# Mutating a nanobody against a gamma-glutamylcyclotransferase family protein

The chemical problem at this site was how to cover a surface where opposite charges sat among aromatic and aliphatic side chains. The target, a gamma-glutamylcyclotransferase family protein from Salinisphaera shabanensis, presented Arg15, Arg71, Glu73 and Asp74 alongside Phe19, Tyr43 and Leu72. Burying a charge costs hydration energy, so a binder has to balance packing against supplying polar partners.

All structures and binding effects described here were calculated with a computer model, not measured.

Target sequence: MHQVFVYGTLRPGGRNHHFMATATHLGAYTTPAAFTLLDTGPYPAALDEGKTALVGDVFTVDDDTFAALDRLEDYPVHYTRRKLATDYGDAWVYLWIAAQDPTWPVIDHGDWCRHMREHSDNS

Starting nanobody: QVQLVESGGGLVQPRGSLRLSCAASGFTSSILEMSWYRQAPGKEREMVSTIILVLNIINYSDSVKGRFTISRDNAKNTVYLHMNSLKPEDTAVYYCNAYGRFLEPWGQGTQVTVSS

Predicted complex (target, then binder):
């Protein structure tokens, strides 16, 4: 079993949340203000630097689900992962390490799901 | 690049059966999920069934549960939709979709017509 912190499409209500179908949801968590969250369009990219707190959720996943998440995130090419302390213990977080597009907006409030709801309503 | 080709559509009587196929080619190792959608004339395209390939997690829309079954043949990079107990309401163009982090191709569609 692995603990993972998810801040993007894997969160409840996110496009990829169904990959978490067998996972146990431990709860919501907001990280320290130490990241940058970028909007790539279809998914977010968090950088391991900056002054934004990431809004997310912590899950326990089995080995098969964890391997599927690595494939979904194209680890270790587009995203890397490291351990992050949370209220639920240490959890893996996926962090963007590939080339950045300078046109990607910054999500200053750190909440991808809120960002997507707000921009969906403005369509 | 990933390409999807559907086949197996046709004309069938109510309560009949069909098997649709979706063959994937190209960089198929990048595919994480395959899905069937359908679109009836004058209606929005709707999800019918999905399979997360590496997890074998399968979902069905409520309208087809118990009548349709999705399956796969990994050696052929193909998924199937086994449609049983067909109703006139199932008449639609059926589309295959594949999903990965950096790709989301669609097939061309195959017509299924259920008539009395």
């Amino acid at each position: 079993m692995h603990q993972v912190f998810v801040y993007g499409t894997l969160r409840p209500g996110g496009r990829n949340h169904h990959f978490m179908a067998t996972a146990t949801h431990l709860g919501a968590y907001t990280t320290p203000a130490a990241f940058t969250l970028l909007d790539t369009g279809p998914y977010p990219a968090a950088l391991d630097e900056g002054k934004t707190a990431l809004v997310g959720d912590v899950f326990t996943v089995d080995d098969d689900t964890f391997a599927a998440l690595d494939r979904l995130e194209d680890y270790p090419v587009h995203y890397t992962r490291r351990k992050l302390a949370t209220d639920y213990g240490d959890a893996w977080v996926y962090l963007w390490i590939a080339a950045q597009d300078p046109t990607w907006p910054v999500i200053d409030h750190g909440d991808w799901c809120r960002h997507m709801r707000e921009h969906s309503d403005n369509s | 690049q990933v390409q999807l080709v559907e086949s197996g559509g046709g004309l069938v009587q109510p309560r009949g059966s069909l098997r649709l196929s979706c063959a994937a080619s190209g960089f198929t190792s990048s595919i994480l999920e395959m899905s069937w959608y359908r679109q009836a004339p004058g209606k929005e395209r709707e999800m019918v069934s999905t399979i997360i390939l590496v997890l074998n997690i399968i979902n069905y829309s409520d309208s087809v549960k118990g009548r349709f079954t999705i399956s796969r043949d990994n050696a052929k990079n193909t998924v199937y939709l086994h449609m049983n107990s067909l109703k006139p309401e199932d008449t639609a163009v059926y589309y295959c979709n594949a999903y990965g982090r950096f790709l989301e191709p669609w097939g061309q569609g195959t017509q299924v017509t259920v008539s009395s």

Residues are numbered sequentially along each chain, without an antibody numbering scheme. Every mutation was in the nanobody, and each mutant was built from and compared with the working design, meaning the best one up to that point. Mutations came in pairs, so explanations of their individual effects are inferences.

## L32S and R101V

This mutant was a poorer predicted binder and was dropped. In CDR1, Leu32 had rested against target Phe19, Arg71 and Leu72, whereas serine reached only Phe19. In CDR3, Val101 still touched target Tyr43 but gave up arginine's salt bridge to Glu73 and hydrogen bond to the Leu72 backbone. A new backbone hydrogen bond from binder Ile31 to target Arg71 apparently could not compensate.

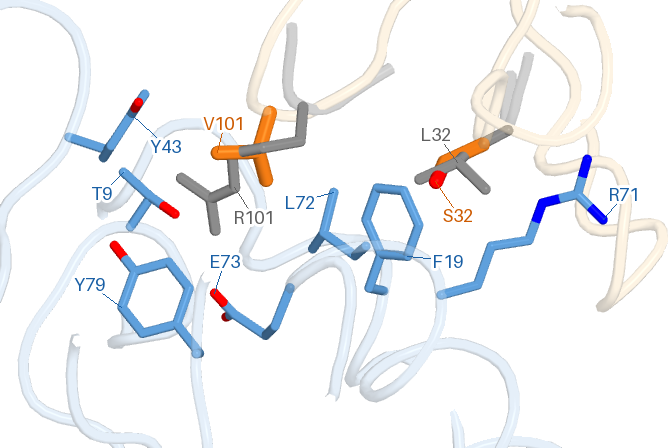
L32S and R101V near target Phe19, Tyr43, Leu72 and Glu73, with old side chains gray, new ones orange and target residues blue. In every panel, a dashed line is a polar contact in that particular model; a bond that most other predictions lack is treated as absent in the text.

## L32Y and V54R

Predicted affinity decreased sharply, and the pair was discarded. The mutant could not be placed reliably, so its contacts were unknown. Binder Leu32 and CDR2's Val54 had both leaned on target Arg71. A bulky ring might have crowded that helix, and an added arginine might have repelled it.

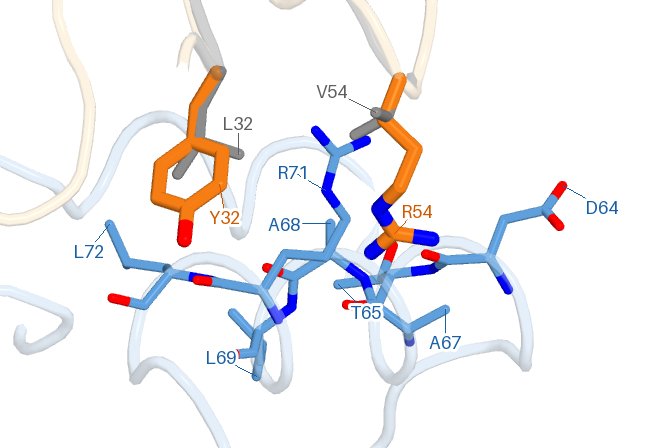
L32Y and V54R laid onto the earlier design's pose, near target Ala68, Arg71 and Leu72.

## S30R and I57R

These mutations were predicted to be advantageous, and both entered the working design. Ser30 in CDR1 had made no lasting contact, but arginine formed a salt bridge with target Asp74. In CDR2, Arg57 kept isoleucine's packing on target Ala21 and added hydrogen bonds to Thr22 and the backbone of His18 and Phe19. Arginine's reach and hydrogen-bond donors plausibly helped at either position.

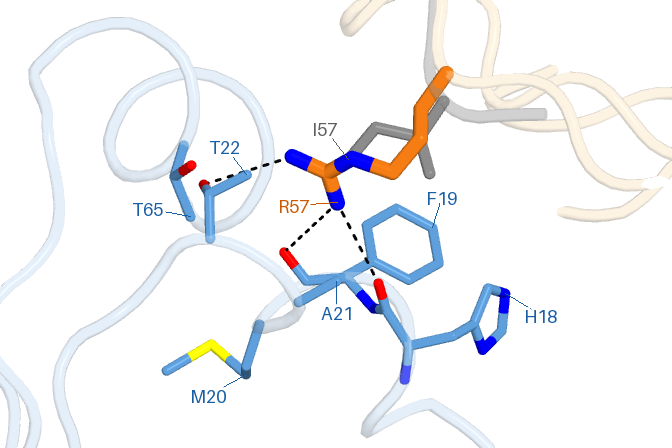
I57R beside target His18, Phe19, Ala21 and Thr22.

## R101N and F102Y

Predicted affinity fell, so neither mutation was kept. Tyr102 lay against target Tyr43, Asp74 and His78 just as phenylalanine had. The short, neutral Asn101, however, lost the link to target Glu73 and only grazed Arg71 and Asp74, making it the likelier cause. Binder Arg30 also lost its salt bridge.

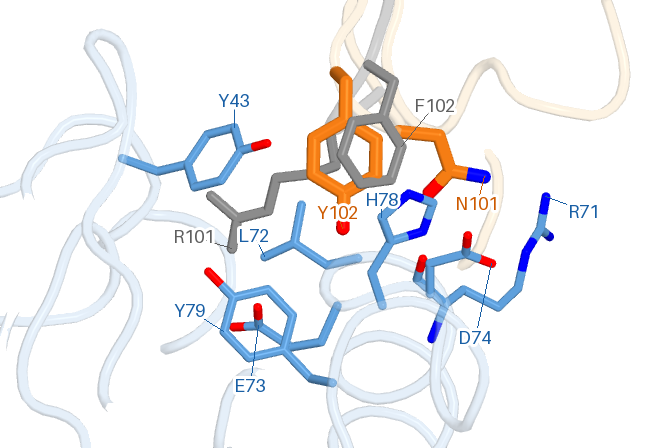
R101N and F102Y near target Tyr43, Glu73, Asp74 and His78.

## V54L and Y99R

The result was a poorer predicted binder, which was set aside. Leu54 kept its contact with target Ala68 but exchanged Arg71 for Ala67. In CDR3, Arg99 preserved tyrosine's hydrogen bond to target Asn16, yet lost the packing there and brought a positive charge close to Arg15. Repulsion was a reasonable suspect.

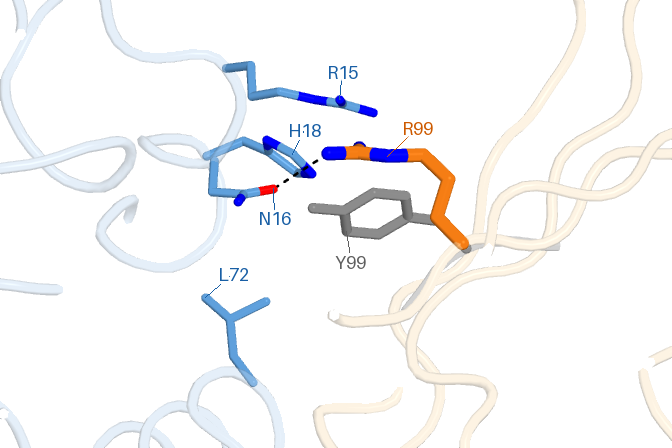
Y99R beside target Arg15 and Asn16.

## S29R and Y99S

This pair was predicted to be severely damaging and was rejected. CDR1 position 29 still hydrogen-bonded to target Arg71 through the backbone, although it now carried a like charge. Ser99 made no stable contact, suggesting that a hydroxyl on so short a side chain could not replace tyrosine at target Asn16. The bridge from binder Arg30 to target Asp74 also disappeared.

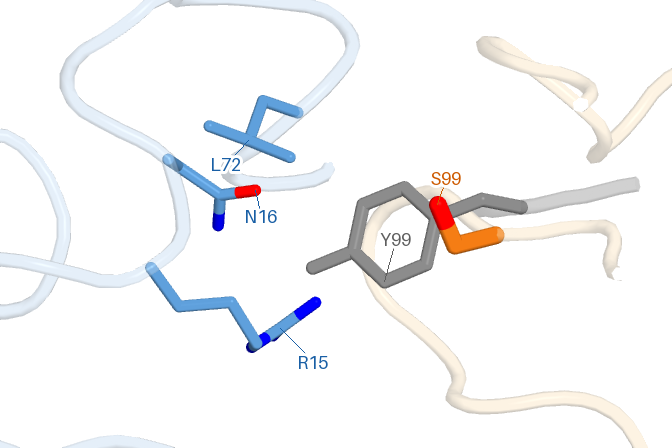
Y99S near target Arg15 and Asn16.

## S29P and V54I

Both mutations together were predicted to be tolerated, but with no clear gain the working design stayed as it was. Pro29 retained the backbone hydrogen bond to target Arg71, which evidently did not need serine's hydroxyl. Ile54, branched like valine, kept target Ala68 and Arg71 and also reached Ala67.

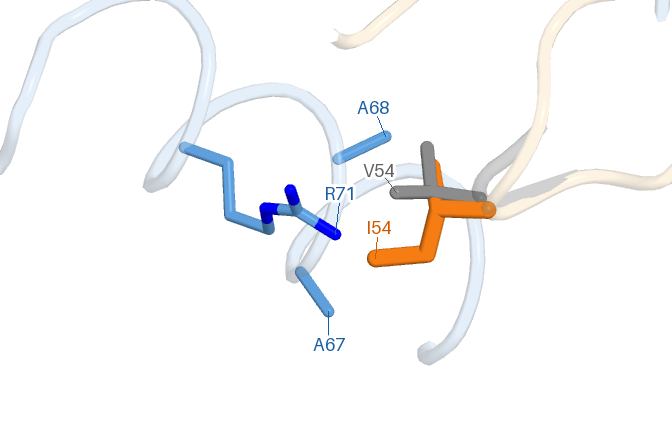
V54I against target Ala67, Ala68 and Arg71.

## I52H and R57M

A much poorer predicted binder resulted, and it was not retained. Ile52 in CDR2 had packed against target His18 and Phe19, while the more polar histidine touched only Phe19. Met57 lacked arginine's hydrogen bonds and merely brushed target His18 and Ala21. Binder Arg101 also traded its hydrogen bond to the target Leu72 backbone for one to Thr9. A looser hold around target His18 could have explained the drop.

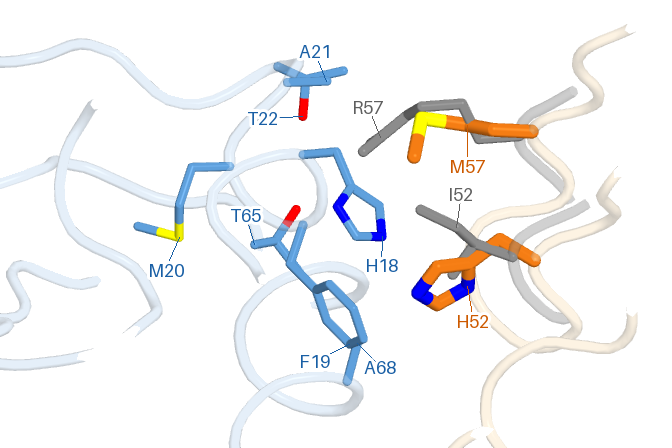
I52H and R57M near target His18, Phe19, Ala21 and Thr22.

## L32I and F102I

Predicted affinity was essentially unchanged, and the pair was not adopted. Ile32 held target Phe19 and Arg71 but lost Leu72, while Ile102 kept His78 but lost Tyr43 and Asp74. Binder Arg101 left target Leu72 to pack on Asp74 and Tyr79, perhaps offsetting those losses. An aromatic ring at 102 therefore seemed dispensable.

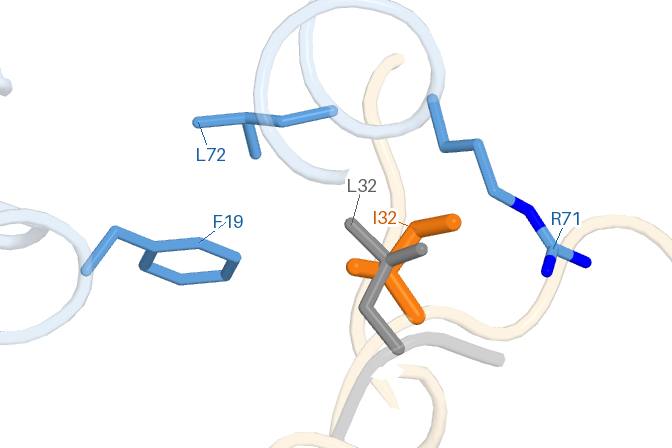
L32I beside target Phe19, Arg71 and Leu72.

## E33L and V54I

Here predicted affinity decreased steeply, and the mutant was dropped. V54I had been tolerated earlier and again preserved valine's contacts, which pointed toward E33L. Leucine at this CDR1 position still touched target His18 but could not hydrogen-bond to it. It also removed the carboxylate that had paired with target Arg15 in the starting model. Elsewhere, binder Arg30 and Phe102 let go of target Asp74 and Tyr43, respectively.

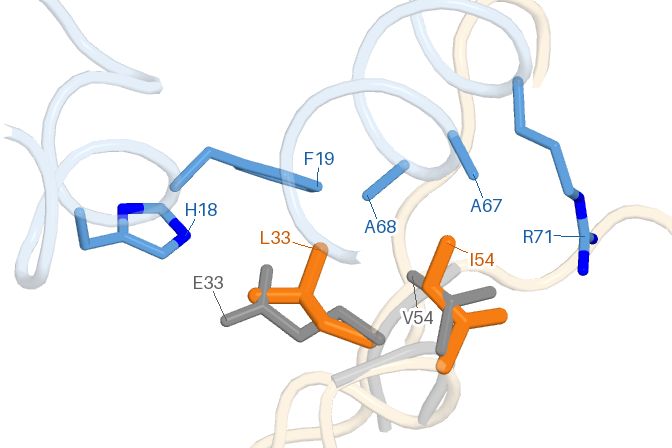
E33L and V54I near target His18, Phe19, Ala68 and Arg71.

## Y99I and F102L

The combination was predicted to be highly damaging and was abandoned. No trustworthy binding mode emerged. Since another aliphatic residue had been tolerated at 102, suspicion fell mainly on Ile99, whose side chain could not reproduce tyrosine's hydrogen bond to target Asn16.

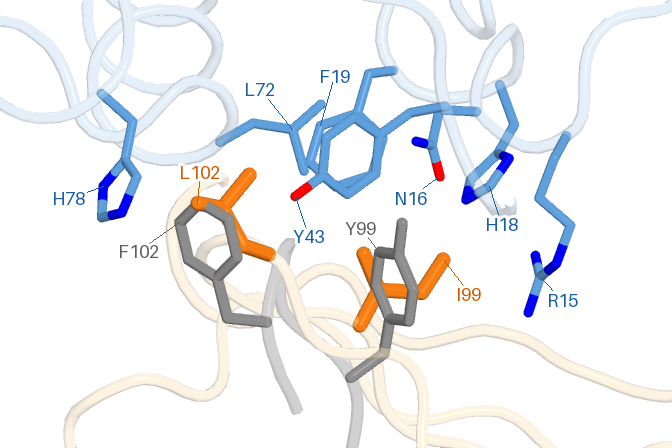
Y99I and F102L near target Arg15, Asn16, Tyr43 and His78.

## L32Q and L55Y

This was a far poorer predicted binder, with an uncertain placement, and the working design stood. Leu55 in CDR2 had sat against target Asp64 and Ala68, where tyrosine may have been too large. Gln32 put a polar amide where leucine had met target Phe19, Arg71 and Leu72. The two effects could not be separated.

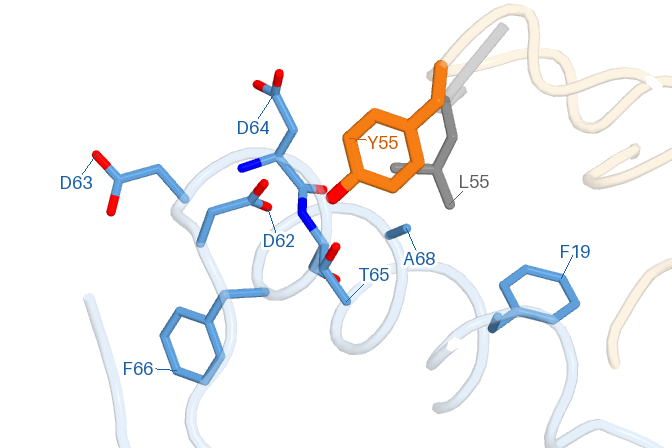
L55Y laid onto the earlier design's pose, near target Asp64, Thr65 and Ala68.

## S29D and L32D

Predicted affinity increased, and both aspartates were carried forward. Asp29 kept the backbone hydrogen bond to target Arg71. Asp32 still touched target Phe19 and Leu72 but no longer packed on Arg71, and binder Arg101 lost its packing on Leu72. These contacts did not explain the gain, although negative charge near target Arg71 offered a plausible reason.

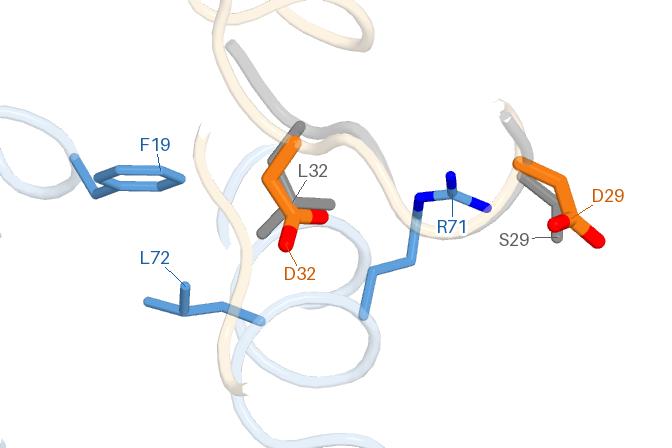
S29D and L32D near target Phe19, Arg71 and Leu72.

## G100S and R101K

This mutant was a better predicted binder and became the working design. Lys101 maintained the salt bridge to target Glu73 and packed along Tyr43, Leu72 and Glu73, though arginine's hydrogen bond to the Leu72 backbone was gone. Binder Phe102 gained contact with target Trp96. Neither glycine nor serine at CDR3 position 100 engaged the target steadily, so any contribution there was probably through loop shape.

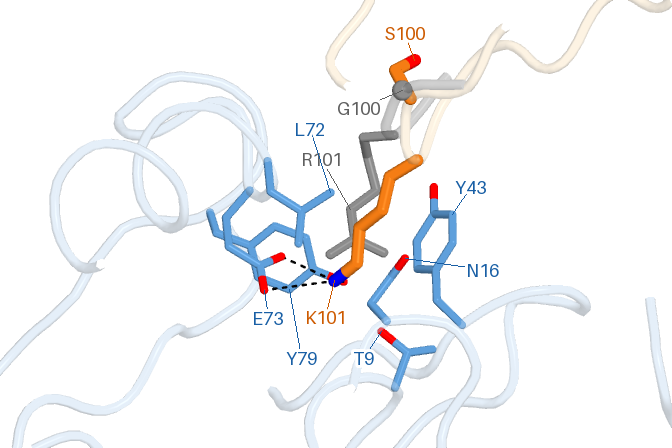
G100S and R101K near target Tyr43, Leu72 and Glu73.

## R57I and K101P

The pair was predicted to be very damaging and was discarded. The model found no dependable arrangement of the complex. Ile57 gave up arginine's hydrogen-bonding ability, but the starting design had managed with it. Pro101 was the stronger suspect, since it removed the charge facing target Glu73 and constrained the CDR3 backbone.

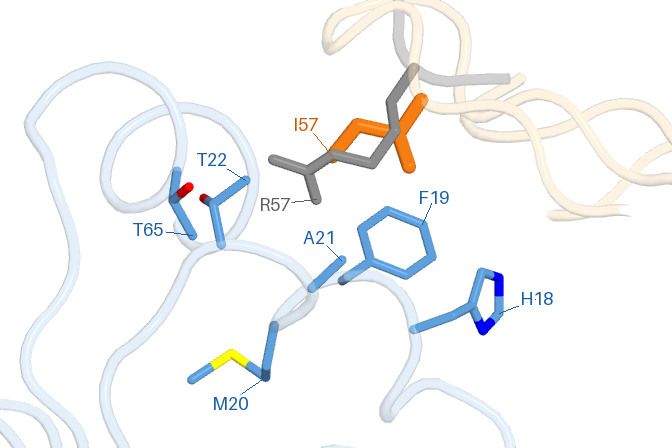
R57I beside target His18, Phe19, Ala21 and Thr22.

## T28W and L103I

These mutations were predicted to be neutral and were left out. Neither position 28 in CDR1 nor 103 in CDR3 touched the target consistently, before or after. Even tryptophan's large surface apparently added nothing without a partner in reach.

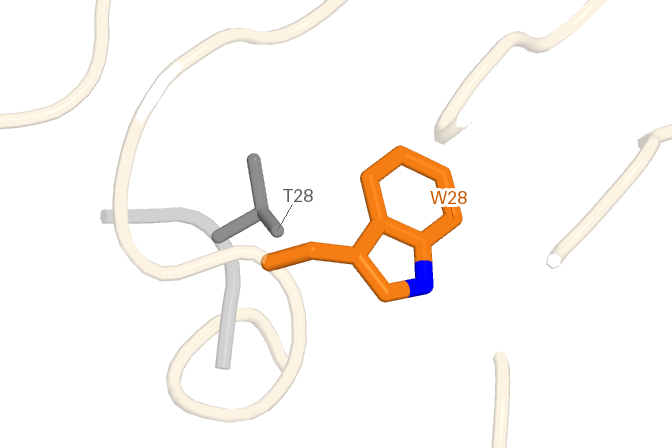
T28W, with no target residue close enough to be drawn.

## I52H and Y99Q

Predicted affinity dropped heavily, so the mutant was rejected. Its binding mode was too uncertain to interpret. The mutations removed isoleucine from target His18 and Phe19, and tyrosine from Arg15 and Asn16. Both positions had already been changed in poorer mutants, so either could have been responsible.

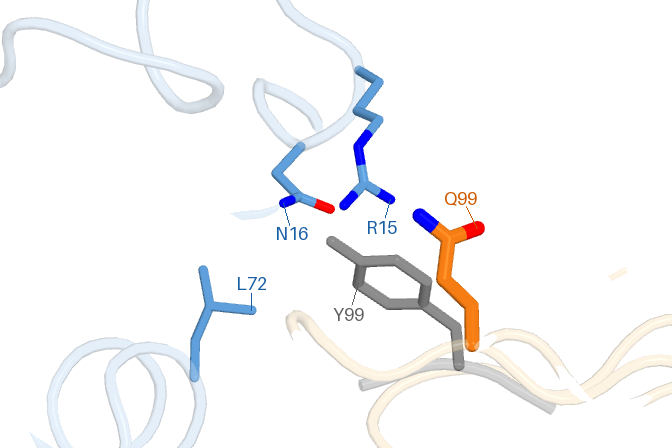
Y99Q near target Arg15 and Asn16.

## R30K and R57Y

The substitutions were predicted to be tolerated without improvement, and were not taken up. Lys30 preserved the salt bridge to target Asp74. Tyr57 packed on target Ala21 but made none of arginine's hydrogen bonds, suggesting that those bonds were not essential.

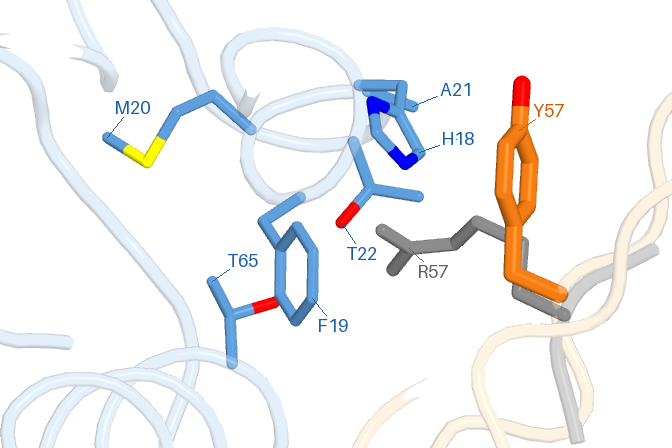
R57Y beside target His18, Phe19, Ala21 and Thr22.

## The resulting design and the target's preferences

The best design overall carried S29D, S30R, L32D, I57R, G100S and R101K, and was a far better predicted binder than the starting nanobody. Its interface was modelled with confidence and showed a salt bridge from binder Asp32 to target Arg71, supporting the electrostatic reading of the aspartate pair.

Final nanobody: QVQLVESGGGLVQPRGSLRLSCAASGFTDRIDEMSWYRQAPGKEREMVSTIILVLNRINYSDSVKGRFTISRDNAKNTVYLHMNSLKPEDTAVYYCNAYSKFLEPWGQGTQVTVSS

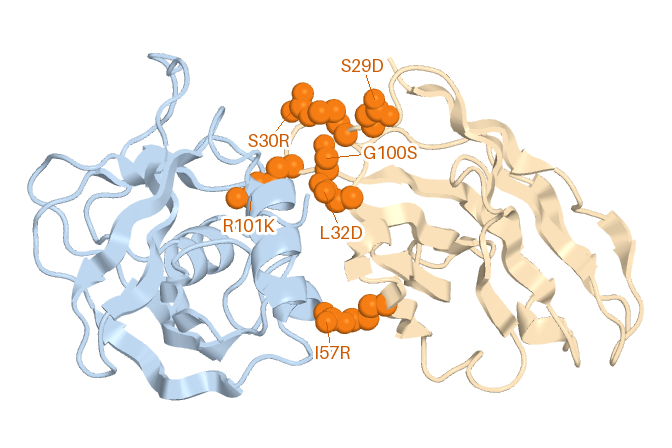
The whole final complex, with the target pale blue, the binder pale orange and side chains that differ from the start as orange spheres.

The predictions favored matching the target's charges locally. That meant lysine or arginine at binder positions 30 and 101, facing target Asp74 and Glu73, and aspartates at 29 and 32 near target Arg71. Binder Glu33 and Glu104 paired with target Arg15, although Glu104 was never varied.

Around those charges, the predictions favored binder Tyr99 against target Arg15 and Asn16, Ile52 against His18 and Phe19, and moderately sized aliphatic residues near Ala68, namely valine or isoleucine at 54 and leucine at 55. Position 57 accepted arginine or tyrosine over target Ala21, and 102 accepted phenylalanine or isoleucine against His78.

With the caveat that every mutation had a partner, the predictions argued against replacing binder Tyr99, Glu33 or Ile52, removing the positive charge at 101, introducing tyrosine at 32 or 55, and adding arginine near target Arg15 or Arg71.